Designing a minibinder for a hemerythrin-like protein

The surface this binder covers is mostly helical, with a few loop residues, and it mixes nonpolar and aromatic side chains with charged ones. It belongs to a hemerythrin-like domain-containing protein from the Patescibacteria group. The binder has 71 residues and meets it with two helices.

Target sequence: MADLIFWSEKYNLGVEVIDTQHKKMIEIINVLYRSLQASPDKEVLRSTIQELIRYADMHFATEEKYFNEFEYAGREEHIREHEAYREKISKFSKAYYEDEVMLPFEMMDFLGEWWVRHILGEDREYVDCFHQNGLR

Starting binder sequence: SELEILLAEFKAQYAEDMTNARKAQAAVDSGDDSPEMKARVAELKAIKEISKENFKYIRRQVLPERAKAAQ

A model of the two together, with the target as the first chain:
Amino acid sequence: MADLIFWSEKYNLGVEVIDTQHKKMIEIINVLYRSLQASPDKEVLRSTIQELIRYADMHFATEEKYFNEFEYAGREEHIREHEAYREKISKFSKAYYEDEVMLPFEMMDFLGEWWVRHILGEDREYVDCFHQNGLR
Amino acid sequence: SELEILLAEFKAQYAEDMTNARKAQAAVDSGDDSPEMKARVAELKAIKEISKENFKYIRRQVLPERAKAAQ
């Protein structure tokens, strides 16, 4: 089964804790994508989606903690991006309990586009701030 | 059923189109960003949106039939 997101060295921002979390996030997304193609047990699928949600929340909390600690100028807009993601995922998760046929694939399509765009775009904007404050 | 067969086919097509669009975007992100390659990415994303809409359509037909069968 093919992966959804193809990891590349360009995804490394140069902030070790963040790079580790991004890599793990992408691994979780790819595991879910491969599982969907193999027609998974419903409880395994649900458990994997819950892991994805929990890991993303922990990762956003890590970034937002540093945004506040380092007074990152772009923090308000970046946090709004995280909240928009949470809202979208919440809608997918609720609809999944009602419709287990289509919504996992729509969710995967969203995840593939959102995480790559977010890492390569919005997340790069805070790197200089983090480095200037001693987080590498 | 015929609806279930179509659902499986449209699901597979949507997954394939997702993968193809992602591969092309990854190439652009890695530096293959000529106007031709960017146009190819846009084309593949449009193809994916069509297969996504086809999958959404067939799903709307399958859900009521599954609910009837479960009774």

The structures here are computed rather than measured, so every effect on binding is a prediction. Each step mutates the current lead, meaning the best binder so far, and is judged against it.

Step 1. Is R59W likely to be harmful to binding?

Result: Yes, it is predicted to be harmful. R59, on binder helix 2, lies against target D99 and V101 and forms a salt bridge with D99. Tryptophan replaces that charge with a bulky ring, and the variant has no reliably modeled position on the target.

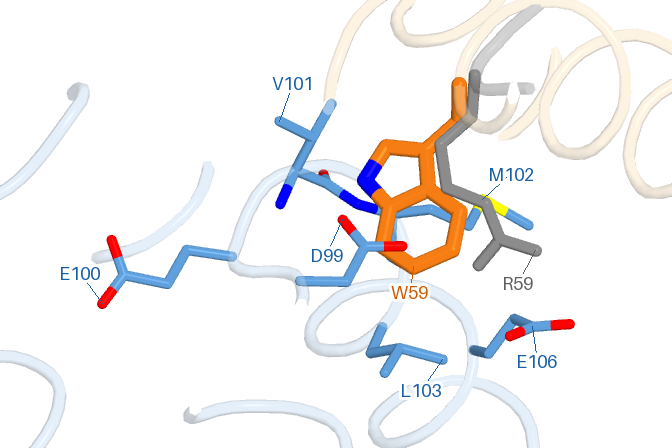
R59W laid onto the earlier pose near target D99, V101 and M102, with the old side chain gray, the new one orange and target residues blue. The close-ups each come from a single predicted structure, whose polar contacts are dashed; the discussion ignores those that don't recur across predictions.

Step 2. Does M18V+R59H impair binding to the target?

Result: Yes, predicted binding is impaired. M18, on helix 1, reaches target L4, Y33, F105, M108 and D109. Valine is shorter, and histidine is a poor substitute in the D99 salt bridge, but the docking is uncertain and neither mutation can be blamed alone.

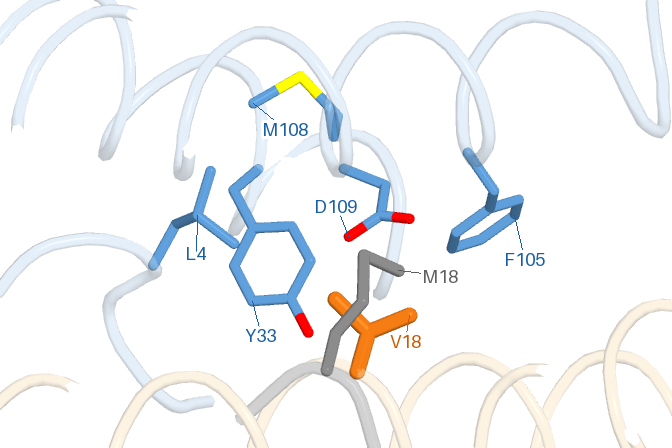
M18V with target L4, Y33, F105, M108 and D109.

Step 3. Is this binder improved by K52F?

Result: It appears not; predicted binding worsens sharply. K52, on helix 2, rests against target E106. A nonpolar ring may suit that acidic neighbor poorly, though no dependable complex emerges to confirm it.

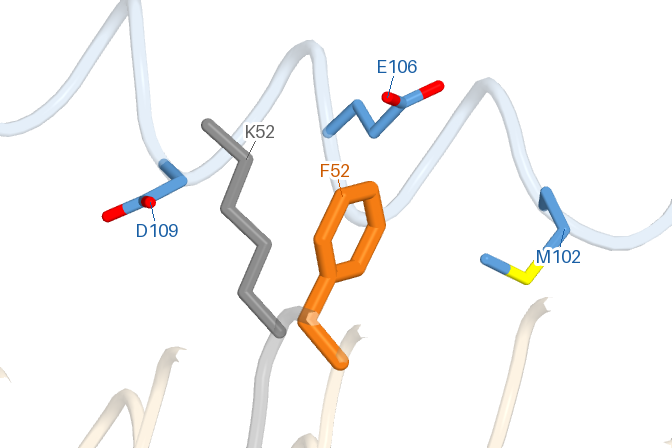
K52F with target M102, E106 and D109.

Step 4. What does K23E do to the strength of the complex?

Result: It is predicted to weaken it. K23, on helix 1, leans on target F6. Glutamate is shorter and negative, plausibly a poorer partner for an aromatic ring, but its own contacts cannot be assigned.

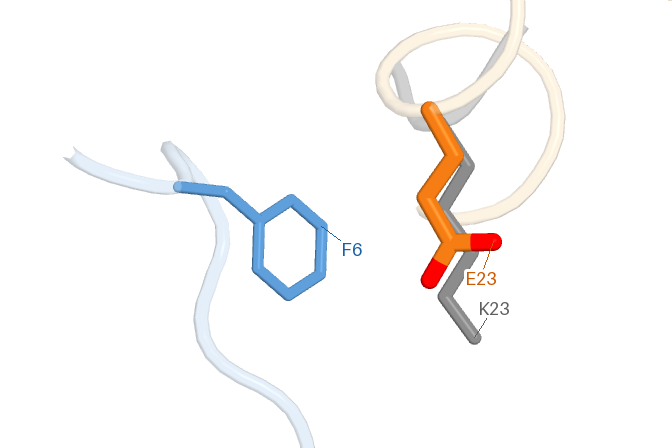
K23E beside target F6.

Step 5. Is the M18G variant better, worse or a tie?

Result: Worse, by prediction. Glycine removes the side chain that spans target L4, Y33, F105, M108 and D109, and it also tends to loosen helices. Either could explain why the binder no longer docks convincingly.

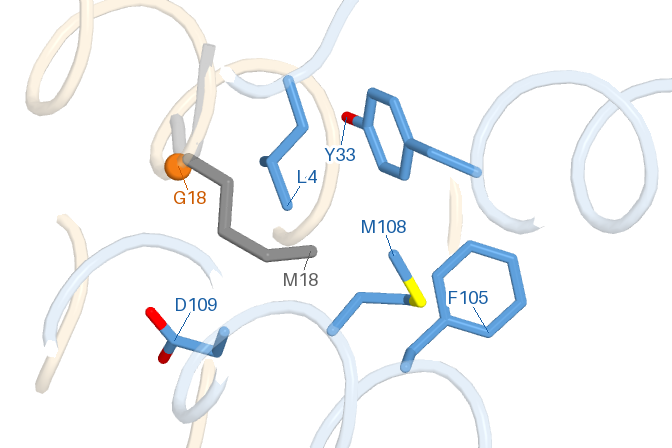
M18G laid onto the earlier pose, with target L4, Y33, F105, M108 and D109.

Step 6. Does K11Y+R66H give a better, worse or equivalent binder?

Result: A worse binder is predicted. K11, on helix 1, sits against target F105, while R66, on helix 2, only grazes V101. The variant's placement is unreliable, and the two effects cannot be separated.

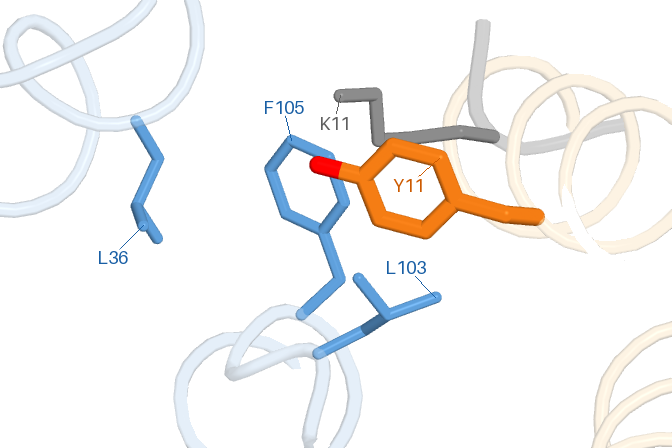
K11Y with target L36, L103 and F105.

Step 7. Is R59P likely to harm binding?

Result: No, it is expected to be neutral. Proline gives up arginine's contacts with target D99 and V101 and makes no lasting ones of its own. The contacts do not explain the tie, but it suggests the salt bridge is dispensable, so lost charge alone probably does not account for R59W.

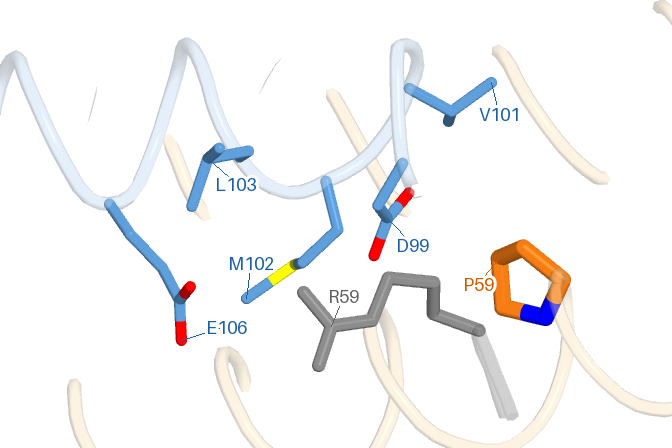
R59P with target D99, V101 and M102.

Step 8. Does Y14L impair binding of this binder to the target?

Result: Yes, modeled binding suffers. Y14, on helix 1, touches target M102 and F105 and hydrogen-bonds to D109. Leucine has neither ring nor hydroxyl, which may be why no clear binding mode emerges. The starting design is still the current lead.

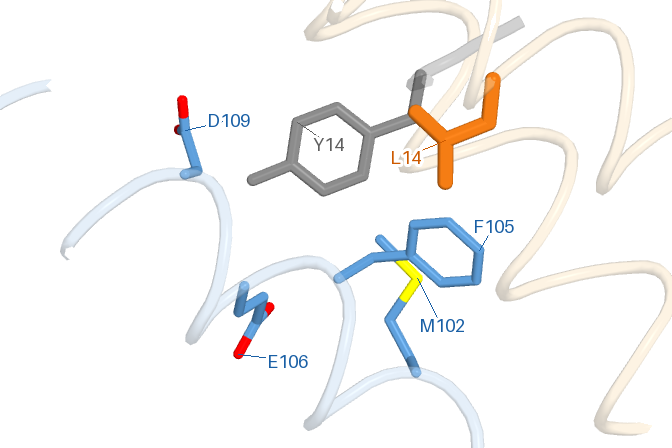
Y14L with target M102, F105, E106 and D109.

Step 9. Is this binder improved by R59Y?

Result: It appears so in the prediction, and R59Y enters the current lead. Tyrosine stays against target D99 and V101, trades the salt bridge for a hydrogen bond to D99, and adds M102. Elsewhere, binder K11 gains a hydrogen bond to the target L36 backbone, and binder L7 leaves V101. A ring with a polar tip may fit this mixed patch better than the larger tryptophan.

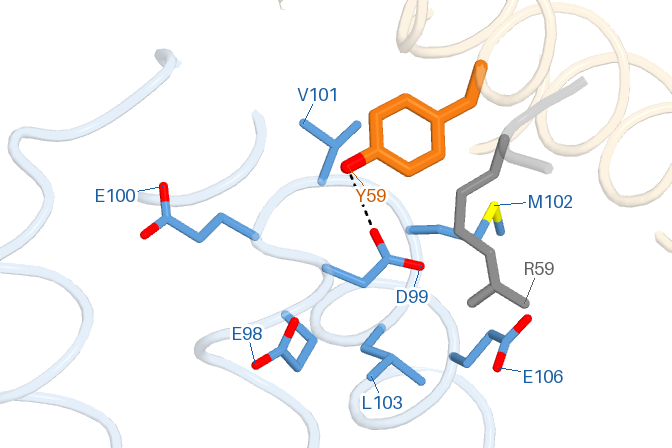
R59Y with target D99, V101, M102 and their neighbors.

Step 10. What does K52R do to the strength of the complex?

Result: Nothing notable is predicted, so lysine stays. In the current lead, K52 only brushes target M102 and E106. Arginine makes a salt bridge with E106, but binder K11 loses its bond to L36, and the two changes may offset each other.

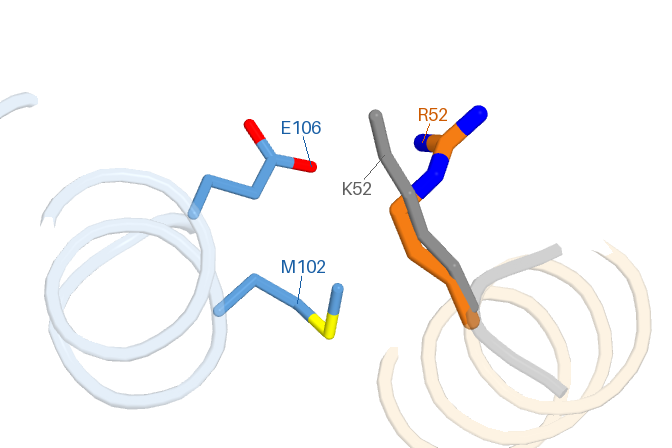
K52R with target M102 and E106.

Step 11. Which tag fits D29K: better, worse or tie?

Result: Better, by a large predicted margin, and D29K joins R59Y in the current lead. D29, on helix 1, touches target L120 and makes a backbone hydrogen bond to target K10. Lysine keeps L120, adds R117 and moves the backbone bond to R124.

Along the same helix, A15 settles against target Y33, T19 bonds to the target D3 backbone, and R22 forms a salt bridge with target D109. Binder K11 loses its bond to L36, and M18 leaves Y33. The gain may therefore come from the seating of the whole helix. Since target R117 is also positive, local charge attraction is an unlikely reason.

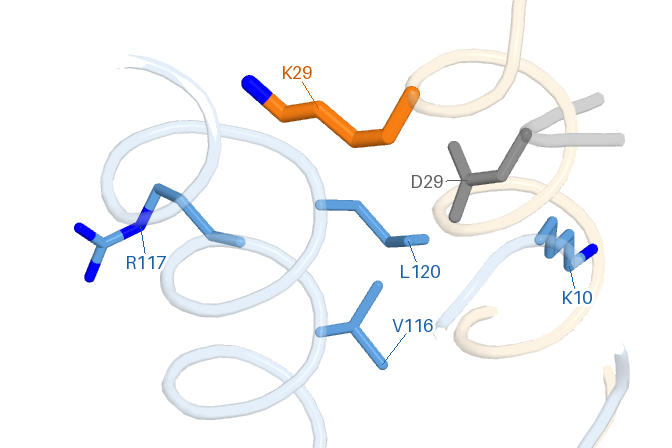
D29K with target K10, V116, R117 and L120.

Step 12. How does G31D rate: better binder, worse binder or equivalent?

Result: A far worse binder, as computed. G31 lies in a binder loop with no regular target contact, and the variant cannot be placed with confidence. Contacts offer no explanation; perhaps the loop needs a backbone shape that glycine adopts easily.

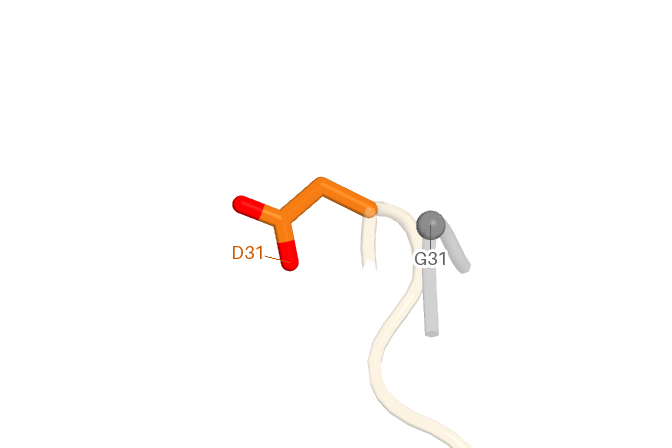
G31D, with no target residue near enough to draw.

Step 13. Is K23Y likely to be harmful to binding?

Result: Yes, it is predicted to be very harmful. Lysine's contact with target F6 disappears, tyrosine finds no stable partner, and the binder sits differently on the target. With glutamate also faring poorly, this site may prefer a long, flexible, positive side chain.

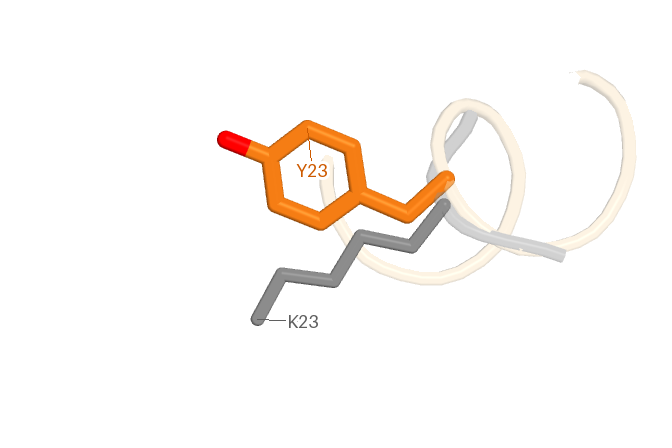
K23Y with the old binder laid onto the new pose and no target residue near enough to draw.

Step 14. Does K29W impair binding to the target?

Result: Yes, predicted binding is badly impaired. Tryptophan keeps target R117 but exchanges L120 and the R124 bond for E113 and V116. Binder Q25 loses its contacts with those same two residues, including a hydrogen bond to the E113 backbone. The ring seems to displace a useful neighbor.

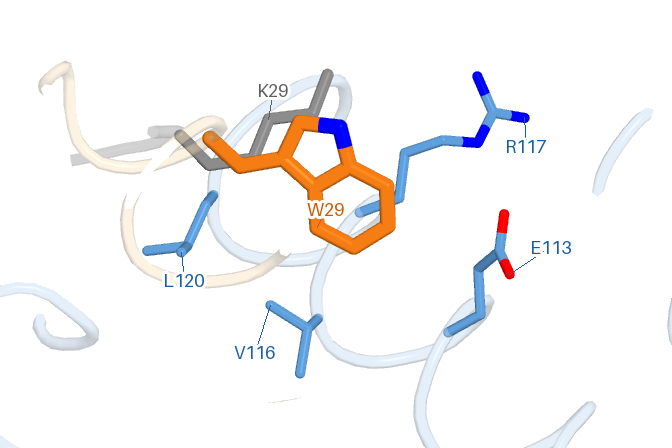
K29W with target E113, V116, R117 and L120.

Step 15. Is this binder improved by K48H?

Result: It appears not; modeled binding becomes much worse. K48, on helix 2, lies against target D109 and forms a salt bridge with it. Histidine, shorter and mostly uncharged, holds no consistent contact, and the binding mode changes. That charge pair may help position the binder.

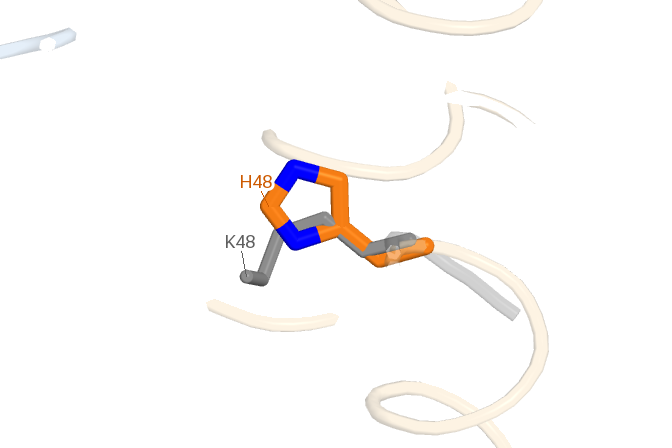
K48H with the old binder laid onto the new pose and no target residue within drawing range.

Step 16. What does A15L+P64A do to the strength of the complex?

Result: It is predicted to strengthen it, and both mutations enter the current lead. On helix 1, leucine keeps alanine's backbone bond to target Y33 and its contacts with Y33 and Q37, and also reaches F105. Position 64 has no lasting target contact before or after, though removing proline may steady helix 2.

Binder L63 now meets V101 and K11 regains its bond to L36, while Y14 leaves F105 and Y59 leaves M102. Neither mutation can claim the gain alone.

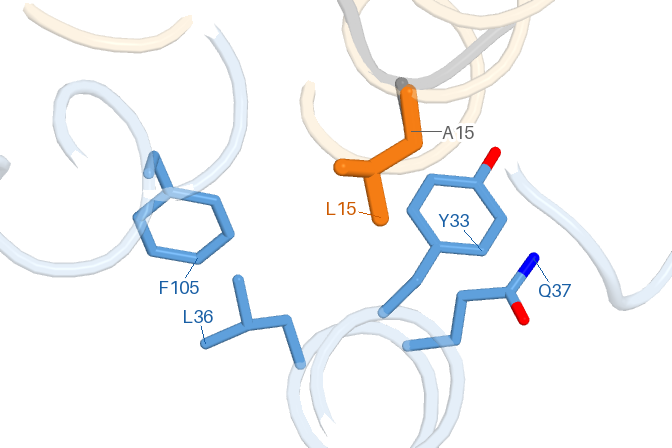
A15L with target Y33, L36, Q37 and F105.

Step 17. Is the E16I variant better, worse or a tie?

Result: A predicted tie, so glutamate stays. Either side chain at this helix 1 position only skims target Y33, probably leaving little for a nonpolar group to gain. Binder T19 loses its bond to the D3 backbone without evident cost.

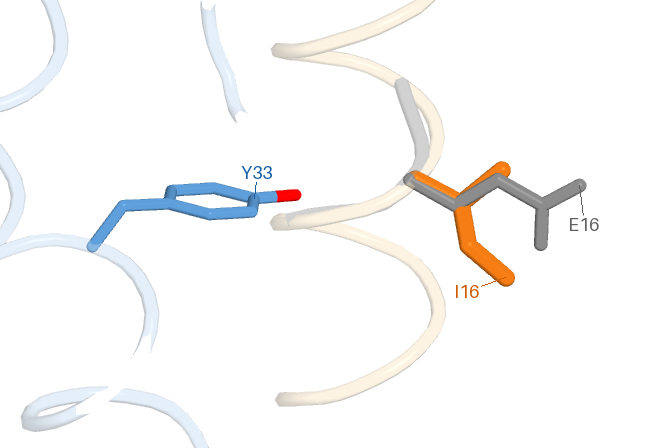
E16I beside target Y33.

Step 18. Does L15I give a better, worse or equivalent binder?

Result: Equivalent in the prediction, so leucine stays. Isoleucine makes the same contacts with target Y33, Q37 and F105. Binder Y14, M18 and T19 pick up F105, Y33 and F6 respectively, while T19 loses its D3 bond and L63 leaves V101. These shifts apparently balance.

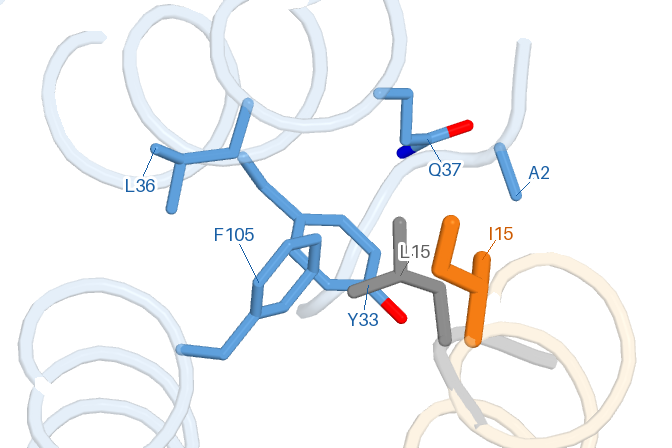
L15I with target Y33, L36, Q37 and F105.

The best design overall carries A15L+D29K+R59Y+P64A. It is predicted to bind far better than the start, and its interface is modeled with confidence.

Final binder sequence: SELEILLAEFKAQYLEDMTNARKAQAAVKSGDDSPEMKARVAELKAIKEISKENFKYIYRQVLAERAKAAQ

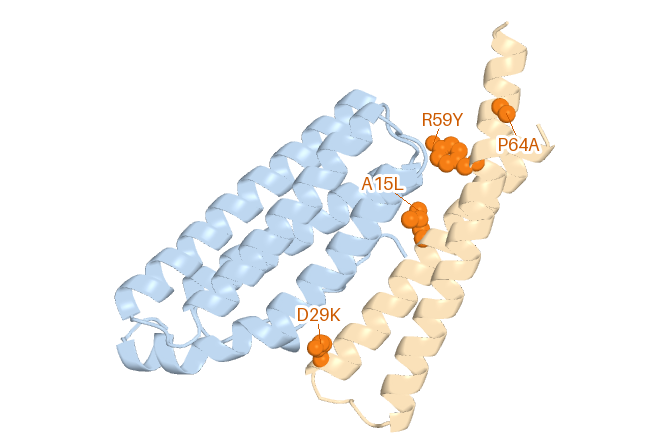
The whole final complex, with the target pale blue, the binder pale orange and the side chains that differ from the start as orange spheres.

What, then, does this target want from a binder? On helix 1, the predictions favor leucine or isoleucine at 15, against target Y33, Q37 and F105, and methionine at 18, against L4, M108 and D109. They favor lysine at 23, beside target F6, and at 29, along R117 and L120. Binder K11, T19 and Q25 add hydrogen bonds to the target backbone, while positive side chains at 22 and 48 pair with target D109 from both helices.

On helix 2, the favored design covers target V101, M102 and F105 with F55, K56, Y59 and L63, and tyrosine is the best residue tried at 59. Position 52 accepts lysine or arginine.

The predictions argue against trimming Y14 to leucine or M18 to glycine, against glutamate or tyrosine at 23, and against tryptophan at 29 or 59. They also disfavor histidine at 48, phenylalanine at 52 and aspartate in place of the loop's G31, even though that glycine makes no steady contact with the target.